# Fitting a minibinder to an HTH cro/C1-type domain

How does a small helical protein hold on to a surface that is both oily and charged? This site, on an HTH cro/C1-type domain-containing protein from Oscillospiraceae, mixes leucines and isoleucines with charged side chains and exposed backbone. A binder has to cover the hydrophobic parts without stranding the polar groups beside them.

The target sequence: MKKEIRIPAYKRIWCKIRYYQQLNDITNETLAKYLNISVRTLSTYDKDAKNLTLGSIDGFLYNTGLSLEQLNTL

The starting binder, 71 residues long: MILFLFFKSLSSEEKYAYIAFFIKKLIEKYKNDERLRRRLENFLSILEEIDEDDDEELESFFKQLIELIEN

Structure prediction before any mutation:
């Protein structure tokens, strides 16, 4: 049913989170707080977002007031 | 726990279908709790981004989902 080639889900979501940060001039400190991770972890996710958790995504959406659909539409 | 052992016995596509069903049942159960319902709808949208064949990611997702709901 699904297509053969697709960017991994958490990488796509992470890219959208970073894009939102840039559009809204959110500091790395504030972004890390929304995600409940360290600022150092942000750089790790830029290379490989495999460790991005459901809880971190949930925290980001809660703090920004976005739905996942809204984030993905950016 | 016993629920997770059952879950691990499913094929990847069955895991995907089970998680979707599980979340939808929770949304119905908690329809009057707007905050929880909104969180569950976001979780369902996240599941839709995971490939049905990605057994490892589906197991990780379900484990994290259960942990978040119990807290």
């Amino acid at each position: 049913m699904k297509k053969e080639i697709r960017i991994p889900a958490y990488k796509r979501i992470w890219c959208k989170i970073r894009y939102y940060q840039q559009l809204n001039d959110i500091t790395n400190e504030t972004l890390a707080k929304y995600l409940n991770i360290s600022v150092r972890t942000l750089s790790t996710y830029d290379k490989d977002a495999k460790n991005l958790t459901l809880g971190s995504i949930d925290g980001f959406l809660y703090n920004t007031g976005l739905s996942l659909e809204q984030l993905n539409t950016l | 726990m016993i629920l997770f052992l059952f879950f691990k016995s499913l094929s990847s596509e069955e895991k995907y279908a089970y998680i979707a069903f599980f979340i939808k049942k929770l949304i119905e159960k908690y329809k009057n709790d707007e905050r929880l319902r909104r969180r569950l709808e976001n979780f369902l949208s996240i599941l839709e981004e995971i490939d049905e064949d990605d057994d490892e990611e589906l197991e990780s997702f379900f484990k994290q989902l259960i942990e978040l709901i119990e807290n």

The binder meets the site with its helices 3 and 4. All structures and binding effects here come from computation, not experiment. Each candidate is built from the current lead and compared with it.

## E49Y

Is the E49Y variant a weaker or stronger partner for the target? Weaker, by prediction. Binder E49 makes a salt bridge and a backbone hydrogen bond with target R12, and also hydrogen-bonds to target N72. Tyrosine trades the charge for a rigid ring that may fit poorly, but the candidate has no reliable pose to confirm this. The starting design stays.

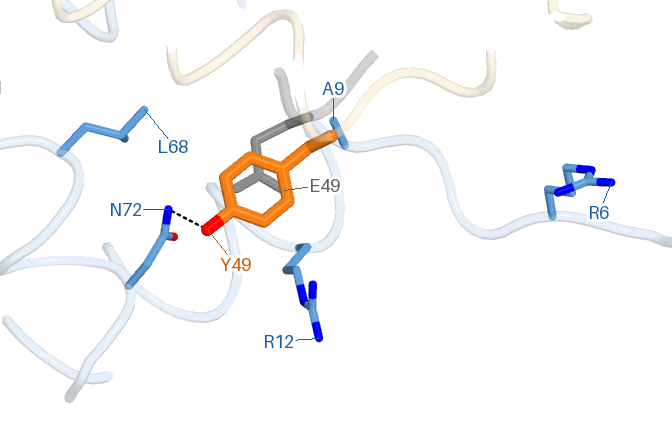
E49Y near target R12 and N72, with the old side chain gray, the new one orange and target residues blue. Each close-up shows one of several predicted models, with close polar atoms joined by dashes; a bond that most other predictions lack is treated as absent in the text.

## R39K, F43Y and Q64W

Where do R39K, F43Y and Q64W belong: stronger binder, weaker binder or no change? Predicted weaker, with an uncertain pose. In the lead, binder R39 pairs with target D58, while binder F43 and Q64 touch target L54, the glutamine also hydrogen-bonding to its backbone. Any of the mutations could disturb this patch, and none is kept.

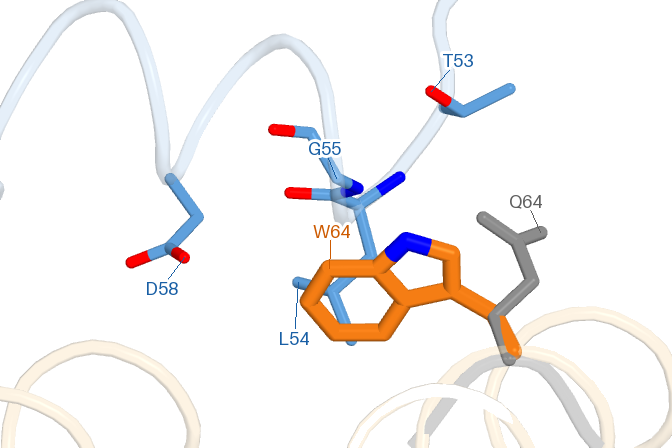
Q64W laid onto the earlier pose, near target T53, L54 and G55.

## R38K, E49K and D51N

Do R38K, E49K and D51N loosen or tighten the grip? They are expected to loosen it. Binder R38 hydrogen-bonds to the backbone of target G65 and L66, and binder D51 only grazes target R6. E49K puts a positive charge where target R12 had an acidic partner. Repulsion is plausible, but with three mutations and no dependable pose it remains a guess. The lead stands.

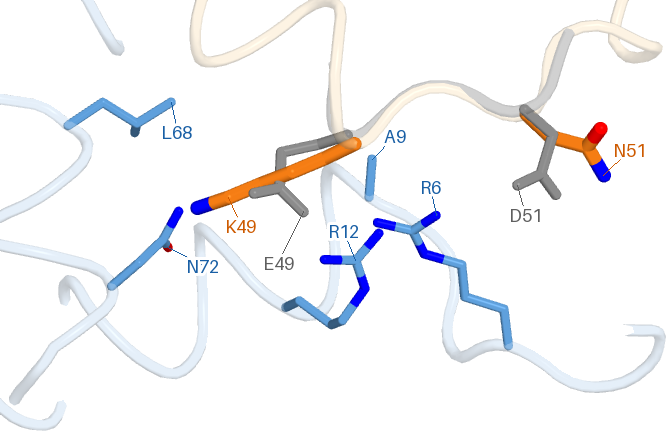
E49K and D51N laid onto the earlier pose, near target R6, R12 and N72.

## E41K and N42L

What is the verdict on E41K and N42L? Beneficial, in the model. Binder position 41 has no lasting target contact before or after. Binder N42 touches target L61 and hydrogen-bonds to the backbone of target L68; leucine gives up that bond and lies against target D58, L61 and L68.

The pose also shifts. Binder E57 gains hydrogen bonds to the backbone of target A9 and Y10, while binder R38, F43 and S45 each lose a contact. Neither mutation can be credited alone, and both enter the new lead.

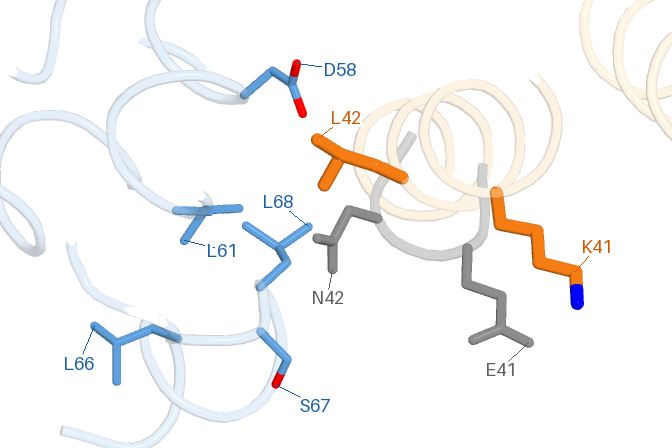
N42L and E41K, with target D58, L61 and L68.

## L42A, S45P and E57D

Do L42A, S45P and E57D make the binder stick better? No, predicted binding is far worse. Alanine removes most of the side chain covering target L61 and L68, proline tends to break a helix, and aspartate may be too short to reach the backbone of target A9 and Y10. No trustworthy pose emerges to separate these explanations, and all three are dropped.

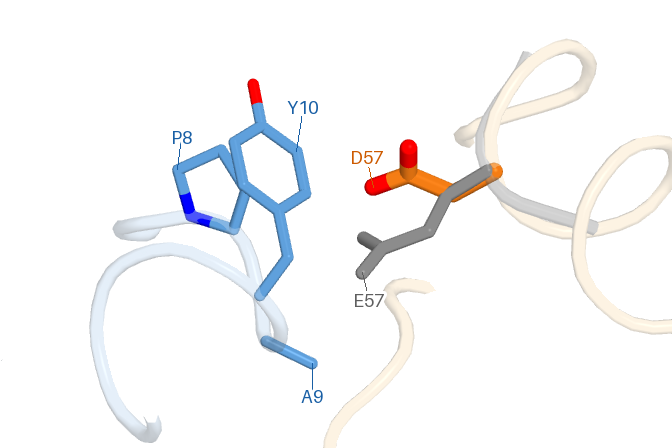
E57D laid onto the earlier pose, beside target P8, A9 and Y10.

## S45V, I46W and Q64T

Do S45V, I46W and Q64T give the target a weaker or stronger partner? Much weaker, the calculation suggests, with no settled pose. Binder S45 only brushes target L68, but binder I46 nestles against target L54 and I57, where tryptophan may be too bulky. Threonine may also fall short of the bond that binder Q64 makes to the target L54 backbone. The lead is unchanged.

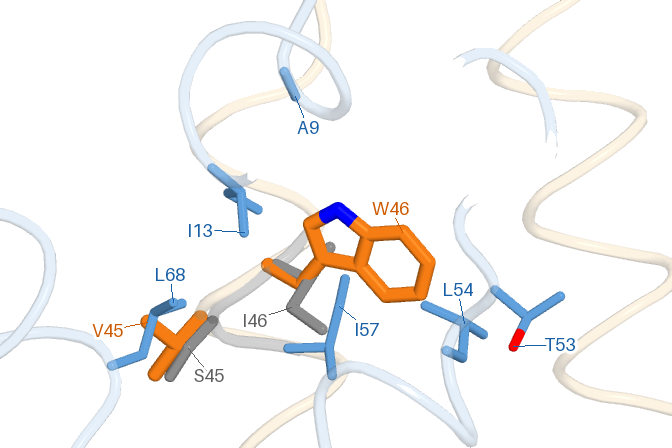
I46W and S45V laid onto the earlier pose, near target L54, I57 and L68.

## E57Q

Is E57Q a gain, a loss or no change? A predicted loss. Binder E57 lies along target P8, A9 and Y10 and hydrogen-bonds to the backbone of the latter two. Glutamine has similar reach but no charge, so a carboxylate may be the better acceptor for these backbone NH groups. The candidate's pose is unresolved, and glutamate stays.

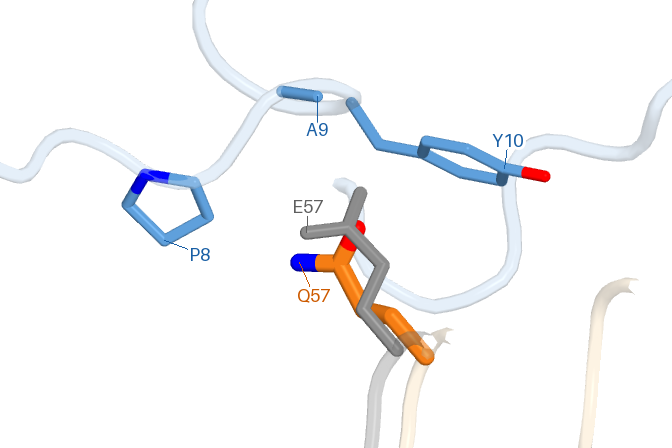
E57Q beside target P8, A9 and Y10.

## E49M

Does E49M weaken or strengthen the hold on the target? It greatly strengthens the modelled hold. Binder position 49 loses its salt bridge to target R12 and its hydrogen bond to target N72, but keeps the backbone bond to R12. Methionine settles against target R12, I13 and N72, and binder I46 now reaches target I13 too.

A flexible hydrophobic chain seems to suit this spot better than a charge or tyrosine's stiff ring. E49M joins the current lead.

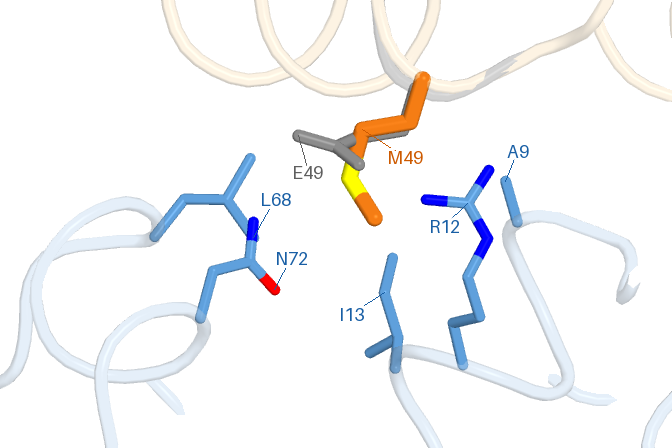
E49M among target R12, I13 and N72.

## R39M and I50V

How should R39M and I50V be judged? Detrimental, by prediction. Binder M39 still touches target D58 but cannot form arginine's salt bridge, while binder position 50 skims target A9 with either side chain. Binder I46 and M49 gain contacts with target L68 and A9, respectively, yet these do not compensate. The lost charge pair is the likelier cause, though it is not isolated. Neither mutation is kept.

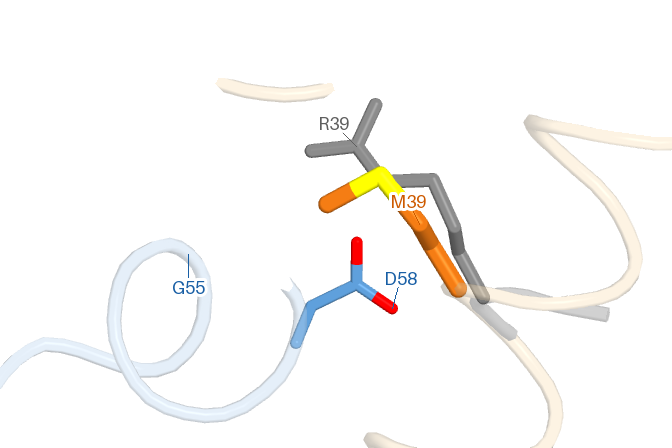
R39M near target G55 and D58.

## F43N, D53E and E57D

Does binding improve with F43N, D53E and E57D? No, it is computed to fall sharply, and the pose becomes unreliable. Asparagine replaces the binder ring that covers target L54, and aspartate shortens the side chain bonded to target A9 and Y10. Binder D53 has no regular target contact to lose. Either of the interface changes could be responsible, and the lead stands.

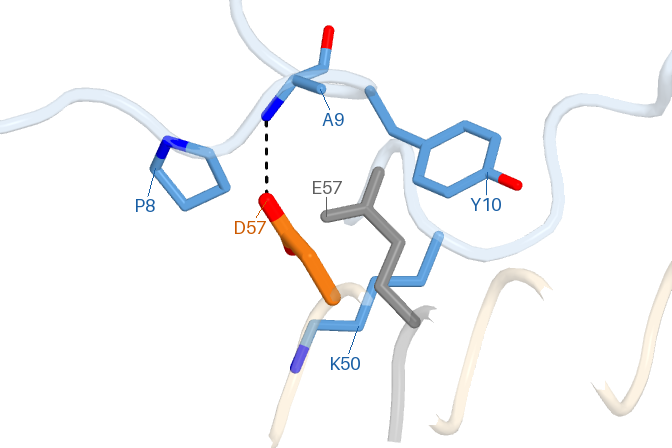
E57D near target P8, A9, Y10 and K50.

## F43P

Is the F43P variant a weaker or stronger partner? Far weaker, in the model. Binder position 43 loses hold of target L54, and so does binder I46, although binder L42 and M49 pick up contacts elsewhere. Proline removes the aromatic ring and probably distorts helix 3, so both packing and helix shape may be at stake. Phenylalanine stays.

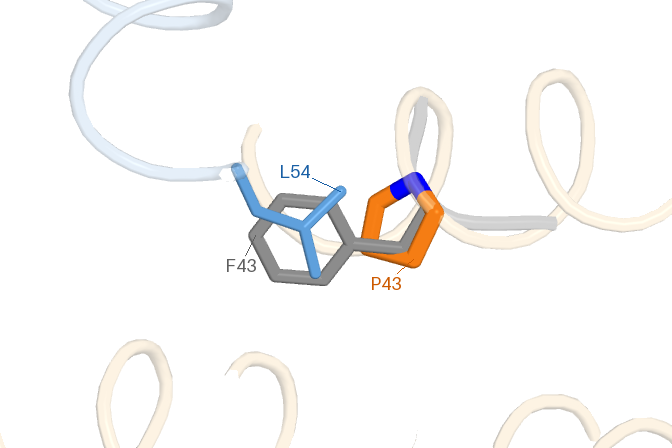
F43P beside target L54.

## R38F and S45K

Do R38F and S45K count as stronger, weaker or unchanged? Predicted binding is about unchanged. Binder R38 forms a salt bridge with target D58 in the current lead, and phenylalanine makes no steady replacement. Binder K45 gains a salt bridge with target E69, while binder I46 loses target I13. The gains and losses may cancel, and the pair is not adopted.

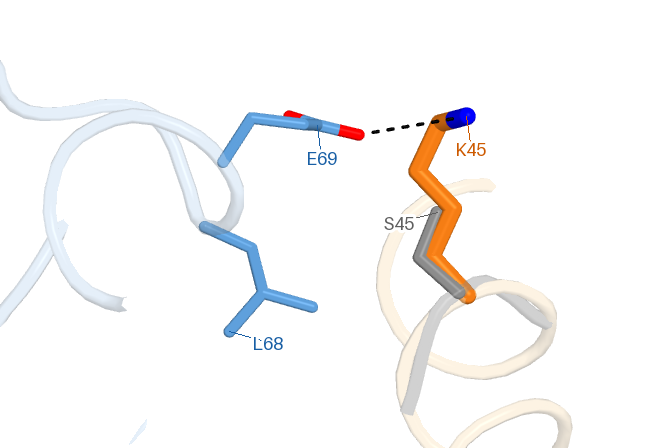
S45K near target L68 and E69.

## L42N, S45K and D51N

Do L42N, S45K and D51N weaken or strengthen the grip? They are predicted to strengthen it. Binder N42 lets go of target D58 but restores the hydrogen bond to the target L68 backbone, still touching target L61 and L68. Binder K45 now rests on target L68, and binder position 51 stays against target R6. Binder F43, I46 and M49 add contacts with target D58, L68 and A9, respectively.

All three mutations enter the lead, with no way to divide the credit. Since leucine and asparagine each appear in an improvement, the better choice at binder position 42 may depend on its surroundings.

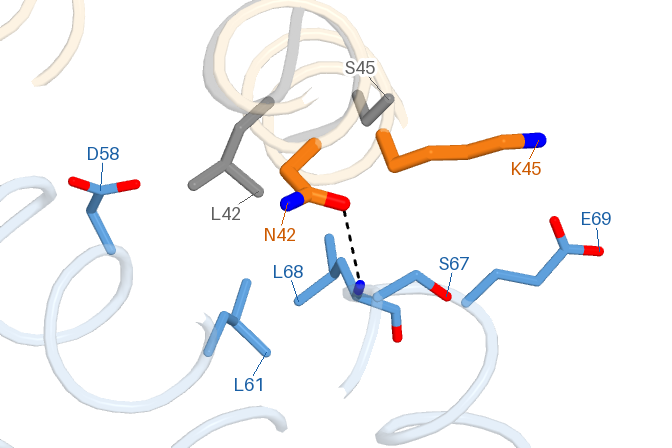
L42N and S45K near target D58, L61, L68 and E69.

## N51D and S60K

What is the verdict on N51D and S60K? Neutral, as computed. Binder D51 turns a simple contact with target R6 into a salt bridge, and binder K60 reaches the backbone of target K50, where serine had no partner. However, binder E57 loses its bonds to target A9 and Y10, which may offset the additions. The lead stays as it is.

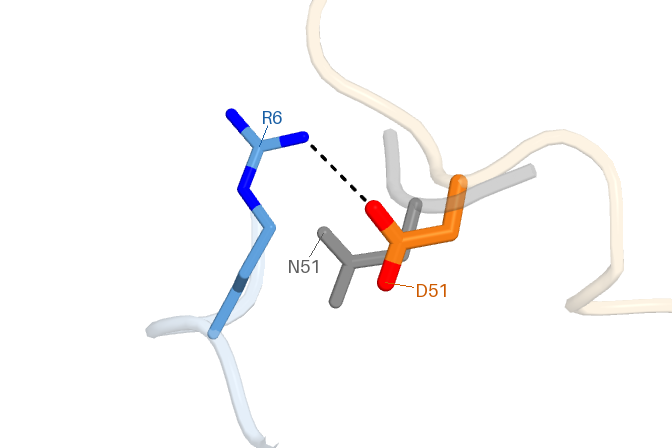
N51D beside target R6.

## F21Q and D55S

Do F21Q and D55S help the binder stick? No, expected binding stays roughly where it was. Binder position 21 in helix 2 and position 55 in helix 4 have no persistent target contact with either side chain, which fits the lack of effect. Neither is carried forward.

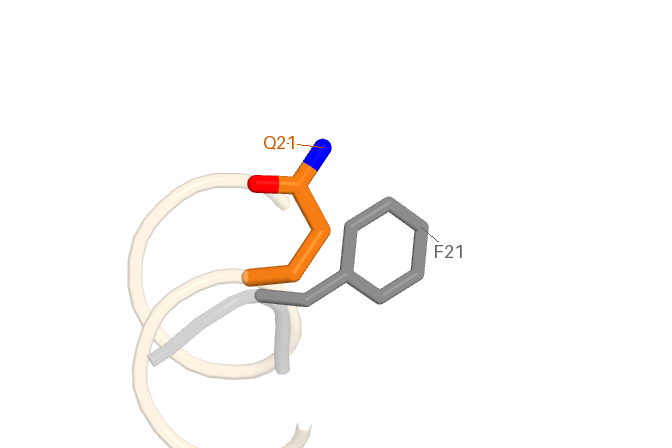
F21Q, with no target residue close enough to be drawn.

## R38F

Does R38F alone make a weaker or stronger partner? Neither, by prediction. In the current lead, binder R38 only grazes target G65, and phenylalanine leans on target S67 instead. This edge of the interface seems tolerant of either side chain, and arginine stays.

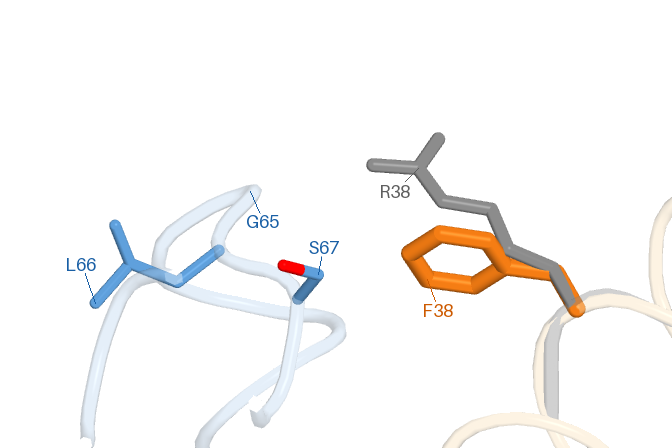
R38F near target G65, L66 and S67.

## S60K

Is S60K alone a gain, a loss or no change? No real change is predicted. Binder K60 again hydrogen-bonds to the backbone of target K50, but binder E56 loses its salt bridge to that residue and binder E57 loses target A9. The lysine appears to trade contacts rather than add to them, and it is not kept. The matching result with N51D suggests that mutation also matters little.

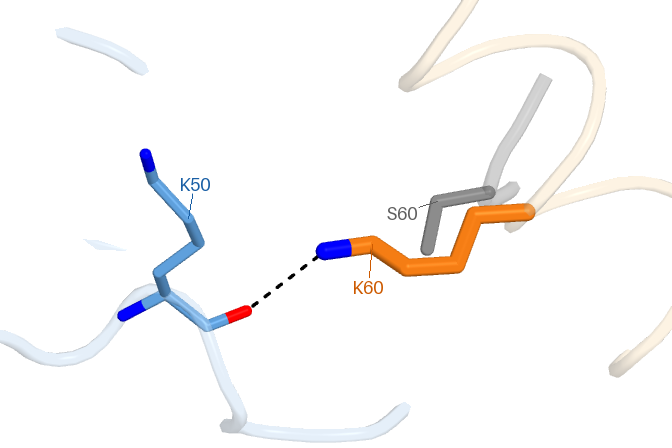
S60K beside target K50.

## What does this target want from a binder?

The best design carries E41K, S45K, E49M and D51N, with binder position 42 back at asparagine. Its modelled interface is confident, and its predicted binding is far better than the starting design's.

Its sequence: MILFLFFKSLSSEEKYAYIAFFIKKLIEKYKNDERLRRRLKNFLKILEMINEDDDEELESFFKQLIELIEN

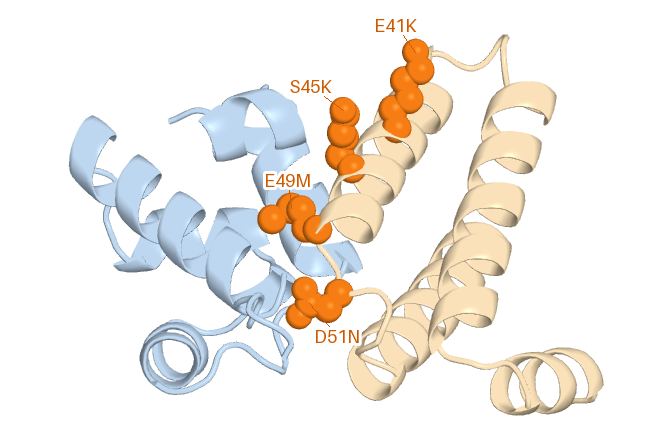
The final complex, with the target pale blue, the binder pale orange and side chains that differ from the start as orange spheres.

The predictions favor a hydrophobic center. Binder F43, I46, F61 and L68 surround target L54, with binder I46 also reaching target I13, I57 and L68. The clearest single gain comes from a flexible, nonpolar methionine at binder position 49, lying against target A9, R12, I13 and N72.

Around that center, they favor well-placed polar groups: binder E57 at the backbone of target A9 and Y10, and probably binder R39 at target D58. Binder Q64 and N42 bond to the backbone of target L54 and L68, respectively, though neither is tested alone and leucine can also serve at 42. Extra polar contacts at the rim bring little when others are lost in exchange.

The predictions argue against proline at binder position 43, tyrosine at 49 and glutamine at 57. Aspartate at 57, lysine at 49, proline at 45 and tryptophan at 46 or 64 also look risky, although they appear only alongside other mutations.